Engineer: The nanobody covers a patch of strands, with neighbouring loops and helix edges, on the regulatory protein ArsR from Fluviicola.

The target sequence is: MGAKKKHIFKHETNRNAELGLIVSASARIEILEYLDNHQIMNIPMLEQFIPLHKKTLNHHVSLIERCGLIKGYYLGNTYFWSKNEDMLEEWDKIRWSFTT

The starting nanobody is: QVQLQESGGGLVQAGGSLRLSCTTSGFDPNQYYMSWFRQAPGEEREFVGAIVWSIGYTDYADSVKGRFTISRDNAKNTFYLQMNSLKTEDTAVYYCAAVRLSRITRVTPGNMEYWGQGTQVTVSS

The predicted pose of the binder on its target:
């Protein structure tokens, strides 16, 4: 059995597939909608809104961060996330999944 | 058009108090990290303190913790720096500054999008 040939799809198609995966979980949709409404978040804030353990919330946030939709940073000793301004078009593409 | 305007600077005796104001216009402050910096003659601008407008989270440089307090008034689009127990070392030009939360990476002068023109605070002994 030979190695599978790697296929390179168009950049836009791969980006859309990534966004689809991100919004394929109810938890991630709720996290994204929270951030869209509040402009900033951290794990304690999410714990008050979403009934999931902090380890699970951290996992979902890390997946969202890896796709580039959010950026993390320290303010003082506390780590926060905000929307990544470079990805505002991608945010528009996923807003259909929000309950609004 | 975005504008930041400081006011309330002046001369004050050591141990005294002063309140600075920064009035904002041209943006939605709920999307912003709002901060105070200061610059003494011949020195770099240094962070004093900040507020994340939407949630009211504040942070301060170690040199001013316990003496300075930041607050905001949503109705006036204004945030404040209340300075108590002033020292001669607090003498500087004070600037308000802003960066959108979606653009912030570090709290440094170079990361700020908008600046006020500055207001002088002079603390005499």
């Amino acid at each position: 059995m030979g190695a599978k040939k790697k296929h390179i799809f168009k950049h836009e198609t791969n980006r859309n597939a990534e966004l689809g995966l991100i919004v394929s979980a109810s938890a991630r949709i709720e996290i994204l909608e929270y951030l869209d409404n509040h402009q900033i978040m951290n794990i304690p804030m999410l714990e008050q809104f979403i009934p999931l353990h902090k380890k699970t919330l951290n996992h979902h946030v890390s997946l969202i961060e890896r796709c580039g939709l959010i950026k993390g940073y320290y303010l003082g000793n506390t780590y926060f996330w905000s929307k990544n301004e470079d990805m505002l078009e991608e945010w528009d593409k996923i807003r259909w999944s929000f309950t609004t | 058009q975005v504008q930041l305007q400081e006011s309330g600077g002046g001369l004050v005796q050591a141990g005294g108090s002063l309140r600075l104001s920064c009035t904002t216009s041209g943006f939605d402050p709920n999307q912003y990290y709002m901060s105070w910096f200061r610059q003494a003659p011949g020195e770099e601008r240094e962070f004093v303190g900040a507020i994340v407008w939407s949630i009211g989270y504040t942070d301060y440089a170690d040199s001013v913790k316990g003496r300075f307090t930041i607050s905001r008034d949503n109705a006036k689009n204004t945030f404040y720096l209340q300075m108590n127990s002033l020292k001669t070392e607090d003498t500087a030009v004070y600037y308000c500054a802003a960066v959108r939360l979606s653009r912030i990476t570090r709290v440094t002068p170079g990361n700020m999008e908008y600046w006020g023109q500055g207001t002088q605070v002079t603390v005499s002994s």

Numbering runs sequentially along each chain, without an antibody scheme. What are the comparisons based on?

Analyst: The structures and the effects on binding are all computed predictions, and none is measured. Each design makes one substitution in the reference, meaning the best nanobody so far, and is compared with it.

Engineer: How is the favourability of binding affected by leucine 101 to histidine, in CDR3?

Analyst: It is predicted to fall sharply. Leu101 rests against the target's Gln39 and Ile40 and makes a backbone hydrogen bond to its Ser82. With histidine, no reliable binding arrangement emerges. A polar ring probably replaces a hydrophobic side chain poorly beside Ile40.

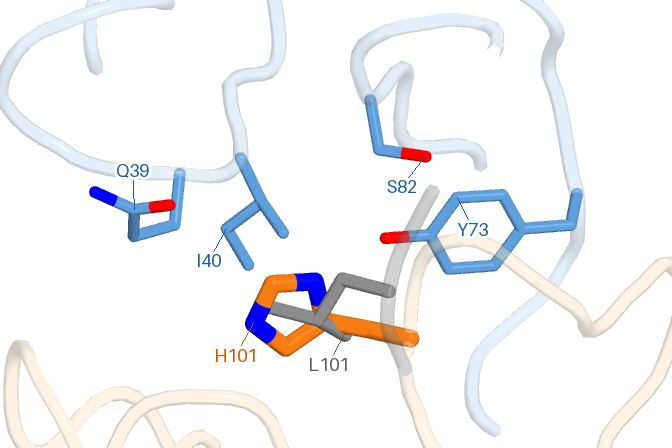
Leucine 101 to histidine, with the old side chain gray, the new one orange, and target residues Gln39, Ile40, Tyr73 and Ser82 blue. Here and below, any dashes link polar atoms that lie close in one sampled model; the description keeps to bonds found in a majority of the models.

Engineer: Is the serine 102 to glutamate variant worse at binding than the reference?

Analyst: Yes, it is predicted to be far worse. This CDR3 serine touches and hydrogen-bonds to the target's Glu85, whereas the variant cannot be placed with confidence. Glutamate removes a small hydrogen-bond donor and probably sets one negative charge against another.

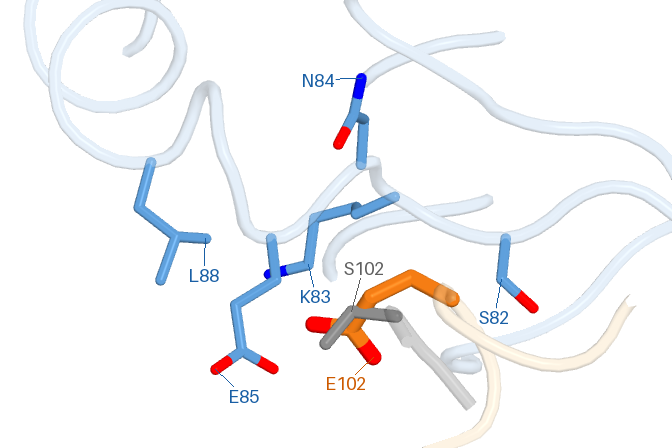
Serine 102 to glutamate, laid onto the reference pose, with target residues Lys83, Glu85 and Leu88.

Engineer: Consider isoleucine 104 to leucine, also in CDR3. Does it raise, lower or preserve binding?

Analyst: It raises predicted binding, and this design becomes the reference. Both side chains lie against the target's Tyr73, but Leu104 adds a backbone hydrogen bond to target Lys71, as does the binder's Leu101. Moving the side-chain branch away from the backbone may let the loop settle closer to that strand.

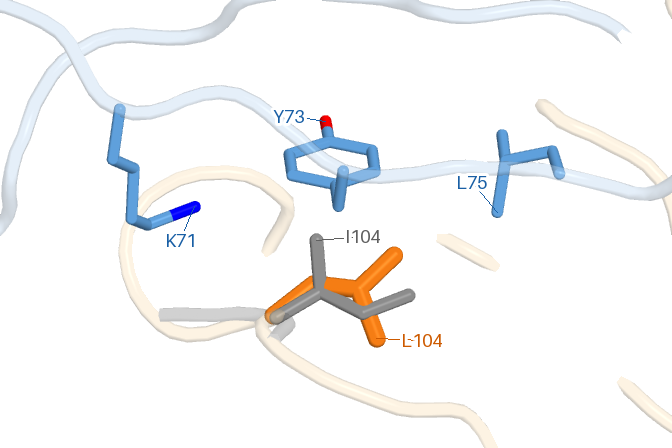
Isoleucine 104 to leucine, with target residues Lys71, Tyr73 and Leu75.

Engineer: Weaker or stronger: the binder with arginine 100 to lysine?

Analyst: Stronger, by prediction, so Lys100 is carried forward. Either residue forms a salt bridge from CDR3 to the target's Glu85. Positive charge suits that partner, but the contacts do not explain the preference for lysine.

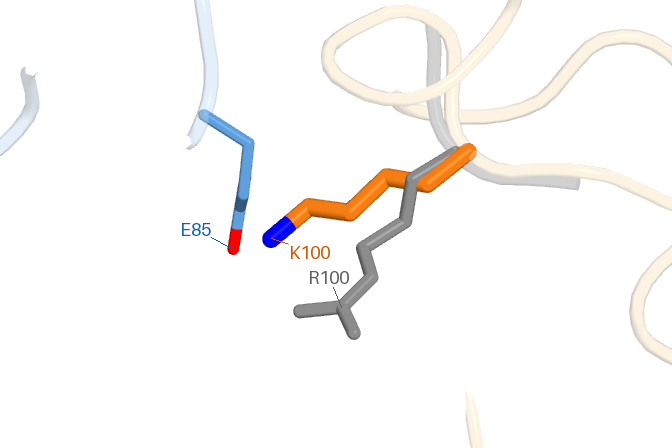
Arginine 100 to lysine, with target Glu85.

Engineer: What does threonine 105 to serine do to the favourability of binding?

Analyst: It is predicted to have little effect, and the reference keeps threonine. Both residues only graze the target's Tyr73 from CDR3, so threonine's extra methyl group seems to contribute little.

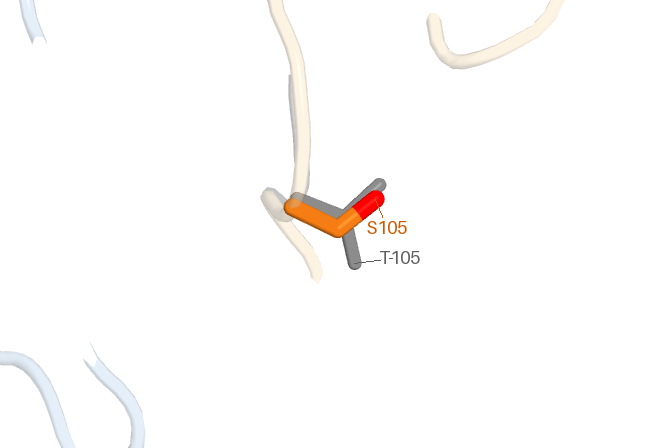
Threonine 105 to serine, with no target residue near enough to be drawn.

Engineer: Does the tyrosine 57 to threonine variant bind worse than the reference?

Analyst: Yes, much worse in the prediction. From CDR2, Tyr57 hydrogen-bonds to the target's Thr78 and Leu75 backbone and leans on its Phe80. Threonine leaves the complex without a dependable model. It keeps a hydroxyl, but is probably too short to fill the space the ring occupies.

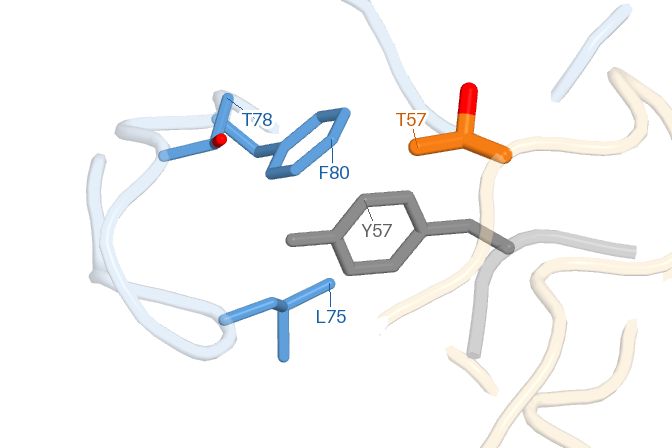
Tyrosine 57 to threonine, with target residues Leu75, Thr78 and Phe80.

Engineer: Take tyrosine 33 to leucine, in CDR1. Is binding raised, lowered or preserved?

Analyst: Predicted binding is raised, and Leu33 joins the reference. Like tyrosine, it contacts the target's Leu75. Elsewhere, the binder's Ile55, Tyr57 and Asp59 gain packing against target Phe80, Thr78 and Leu75 respectively, while its Leu101 loses the backbone hydrogen bond to target Ser82. The smaller side chain may allow CDR2 to sit more snugly.

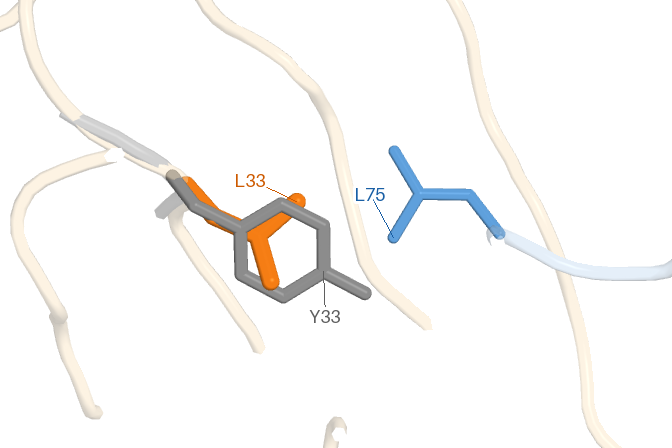
Tyrosine 33 to leucine, with target Leu75.

Engineer: Is the binder weaker or stronger with leucine 104 to methionine?

Analyst: Neither, as modelled, so leucine stays. Methionine keeps the contact with target Tyr73 and the backbone hydrogen bond to target Lys71, although the binder's Leu101 loses its own bond to that lysine. A flexible hydrophobic side chain of similar size appears acceptable here.

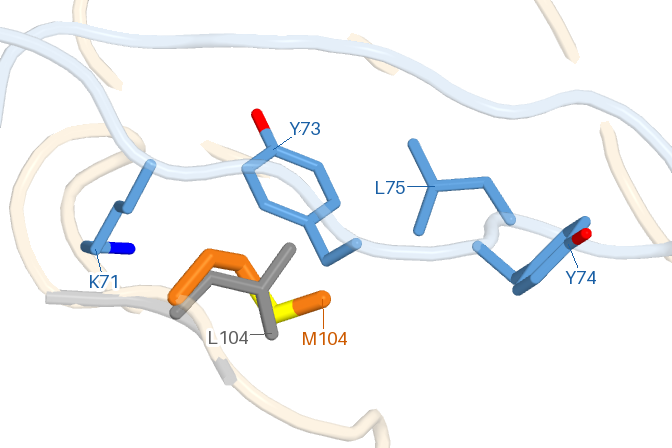
Leucine 104 to methionine, with target residues Lys71, Tyr73, Tyr74 and Leu75.

Engineer: How does tyrosine 57 to phenylalanine affect the favourability of binding?

Analyst: It is essentially unaffected in the prediction, and tyrosine stays. Phenylalanine gives up the hydrogen bonds to the target's Thr78 and Leu75 backbone, yet still nestles against Leu75, Thr78 and Phe80. Set beside the threonine design, this suggests that the ring matters more than the hydroxyl.

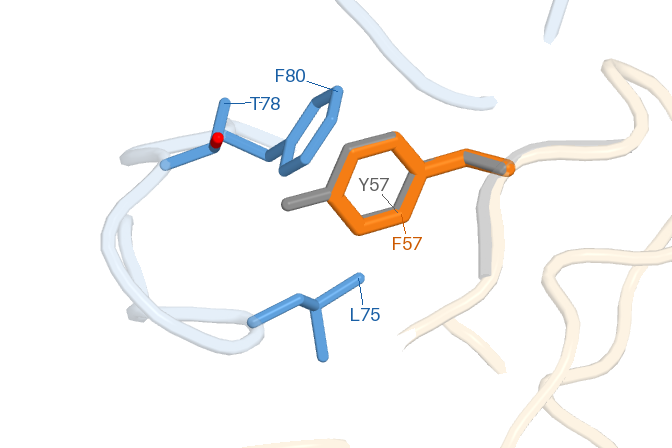
Tyrosine 57 to phenylalanine, with target residues Leu75, Thr78 and Phe80.

Engineer: Is the valine 107 to isoleucine variant a worse binder than the reference?

Analyst: No, it is predicted to be equivalent, and valine is retained. The longer CDR3 side chain turns a glancing contact with target Leu75 into fuller packing, while the binder's Asp59 stops packing against target Gly76. These changes may offset each other.

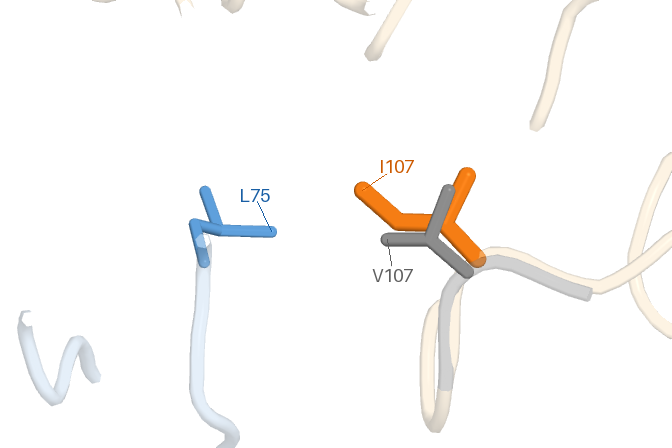
Valine 107 to isoleucine, with target Leu75.

Engineer: Consider aspartate 59 to glutamate, in CDR2. Does it raise, lower or preserve binding?

Analyst: It preserves computed binding, leaving the reference unchanged. Glutamate still touches the target's Leu75 and Gly76 but loses the hydrogen bond to the Gly76 backbone. The binder's Ser54 gains one to the backbone of target His38, while its Ile55 and Tyr57 lose packing against target Phe80 and Thr78 respectively. The interface seems able to absorb this rearrangement.

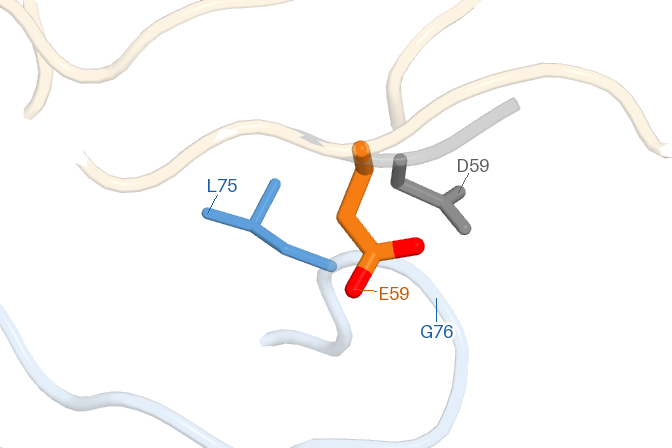
Aspartate 59 to glutamate, with target residues Leu75 and Gly76.

Engineer: Weaker or stronger: the binder with leucine 104 to aspartate?

Analyst: Far weaker, by prediction. Leucine lies against target Tyr73 and makes a backbone hydrogen bond to target Lys71, but aspartate yields no convincing complex. Burying a short, charged side chain against an aromatic ring probably strips away its water with little in return.

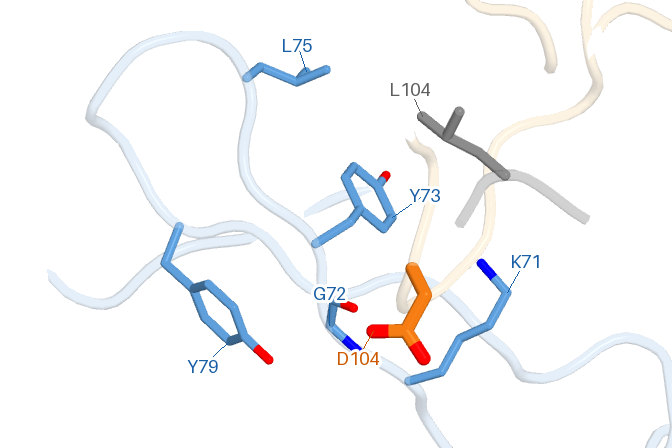
Leucine 104 to aspartate, laid onto the reference pose, with target residues Lys71, Tyr73 and Leu75.

Engineer: How is the favourability of binding affected by glutamine 31 to lysine?

Analyst: It is expected to stay about the same, so glutamine remains. This CDR1 position goes from brushing the target's Gln39 to resting against it. That partner is uncharged and offers lysine no salt bridge, which may be why the closer contact adds little.

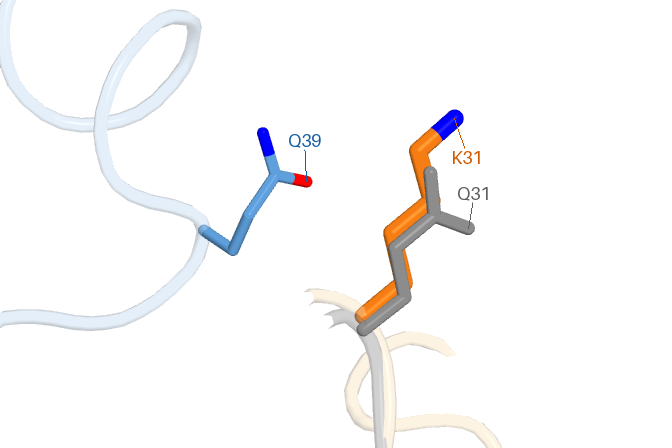
Glutamine 31 to lysine, with target Gln39.

Engineer: Is the serine 102 to isoleucine variant worse at binding than the reference?

Analyst: Yes, the predicted loss is large. In the current reference, serine touches the target's Lys83 and Glu85 and hydrogen-bonds to Glu85 through both side chain and backbone. Isoleucine keeps the packing, reaches target Leu88 and gains a backbone hydrogen bond to target Lys71, but loses the bonds to Glu85. Together with the glutamate design, this points to a need for a small hydrogen-bond donor.

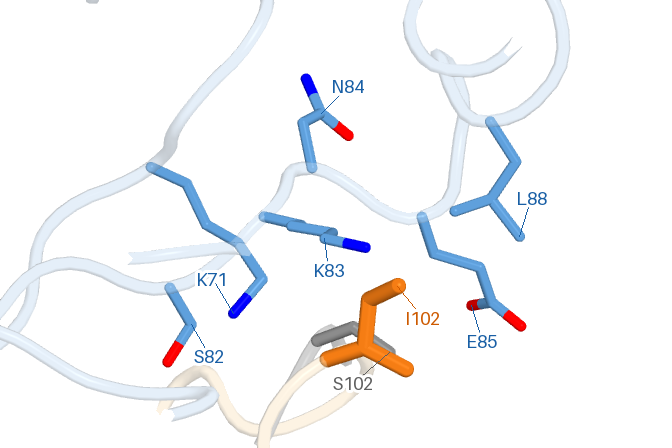
Serine 102 to isoleucine, with target residues Lys71, Lys83, Glu85 and Leu88.

Engineer: Does leucine 104 to tryptophan raise, lower or preserve binding?

Analyst: It lowers predicted binding greatly. Tryptophan contacts the target's Leu75 as well as Tyr73, but binder positions 104 and 101 both lose their backbone hydrogen bonds to target Lys71, and Leu101 returns to target Ser82. The bulky ring probably displaces the loop from the strand.

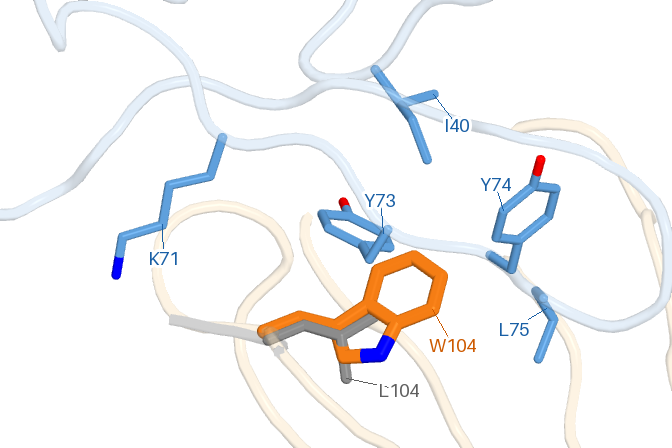
Leucine 104 to tryptophan, with target residues Ile40, Lys71, Tyr73 and Leu75.

Engineer: Is binding weaker or stronger with leucine 101 to serine?

Analyst: Much weaker, as modelled. Leucine covers the target's Gln39 and Ile40 and makes a backbone hydrogen bond to its Lys71, whereas the serine variant's placement is uncertain. Histidine and serine differ in size but are both polar, so lost hydrophobic packing is a plausible shared cause.

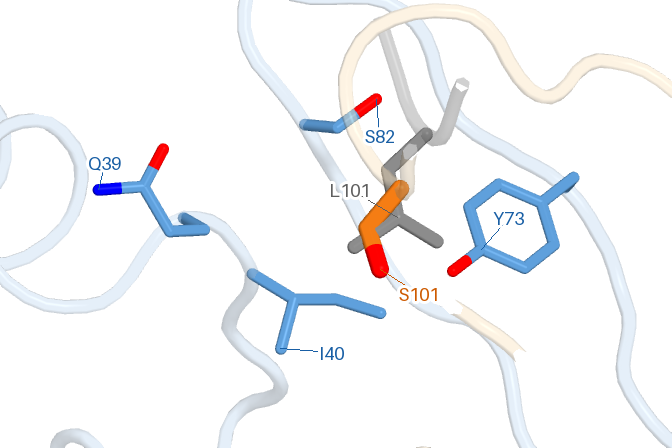
Leucine 101 to serine, with target residues Gln39, Ile40, Tyr73 and Ser82.

Engineer: What happens to the favourability of binding with isoleucine 55 to valine, in CDR2?

Analyst: It goes down in the prediction. Isoleucine spans the target's Ile40 and Phe80, while valine reaches only Ile40. The binder's Tyr57 also loses its contacts with target Thr78, and its Asp59 loses packing against target Gly76, although its Ser54 gains a hydrogen bond to the target's His38 backbone. Isoleucine's extra carbon may help seat the whole loop.

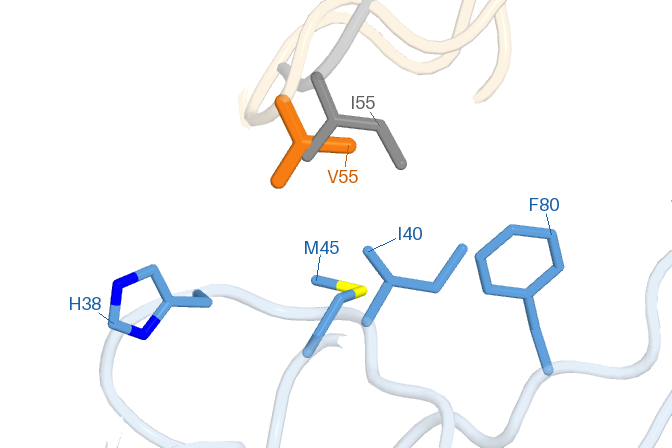
Isoleucine 55 to valine, with target residues His38, Ile40, Met45 and Phe80.

Engineer: Does the valine 52 to tryptophan variant bind worse than the reference?

Analyst: Yes, it is predicted to be far worse. Val52, in CDR2, sits against the target's Ile40, and with tryptophan no trustworthy arrangement appears. There is probably too little room for so large a ring.

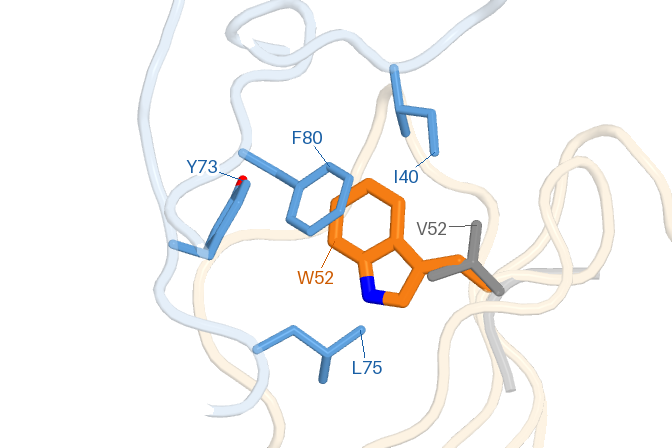
Valine 52 to tryptophan, with target residues Ile40, Tyr73, Leu75 and Phe80.

Engineer: Which design ranks highest overall?

Analyst: The one combining isoleucine 104 to leucine, arginine 100 to lysine and tyrosine 33 to leucine. Its predicted binding is far better than the starting nanobody's, and its interface is modelled with confidence.

Its sequence is: QVQLQESGGGLVQAGGSLRLSCTTSGFDPNQYLMSWFRQAPGEEREFVGAIVWSIGYTDYADSVKGRFTISRDNAKNTFYLQMNSLKTEDTAVYYCAAVKLSRLTRVTPGNMEYWGQGTQVTVSS

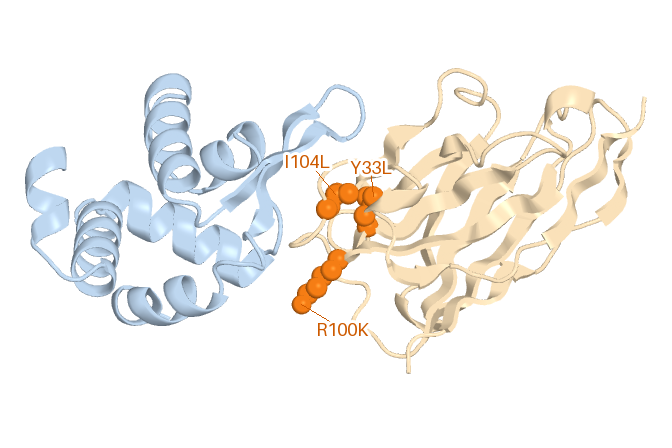
The whole final complex, with the target pale blue, the binder pale orange, and side chains that differ from the start as orange spheres.

Engineer: What does this target want from a binder?

Analyst: The predictions favor well-fitted hydrophobic side chains over the target's Ile40, Tyr73, Leu75 and Phe80. On the binder, that means leucine at 33 and 101, compact valine at 52, isoleucine at 55, an aromatic ring at 57, and leucine or methionine at 104, with its backbone hydrogen bond to target Lys71. Facing target Glu85, they favor serine at 102 and lysine over arginine at 100. The binder's Arg103 also forms a salt bridge there in the final model, though no design varies it. Binder positions 31, 59, 105 and 107 tolerate the substitutions tried.

The changes predicted to hurt are polar residues at 101, glutamate or isoleucine at 102, negative charge at 104, tryptophan at 52 or 104, a shorter side chain at 55, and loss of the ring at 57.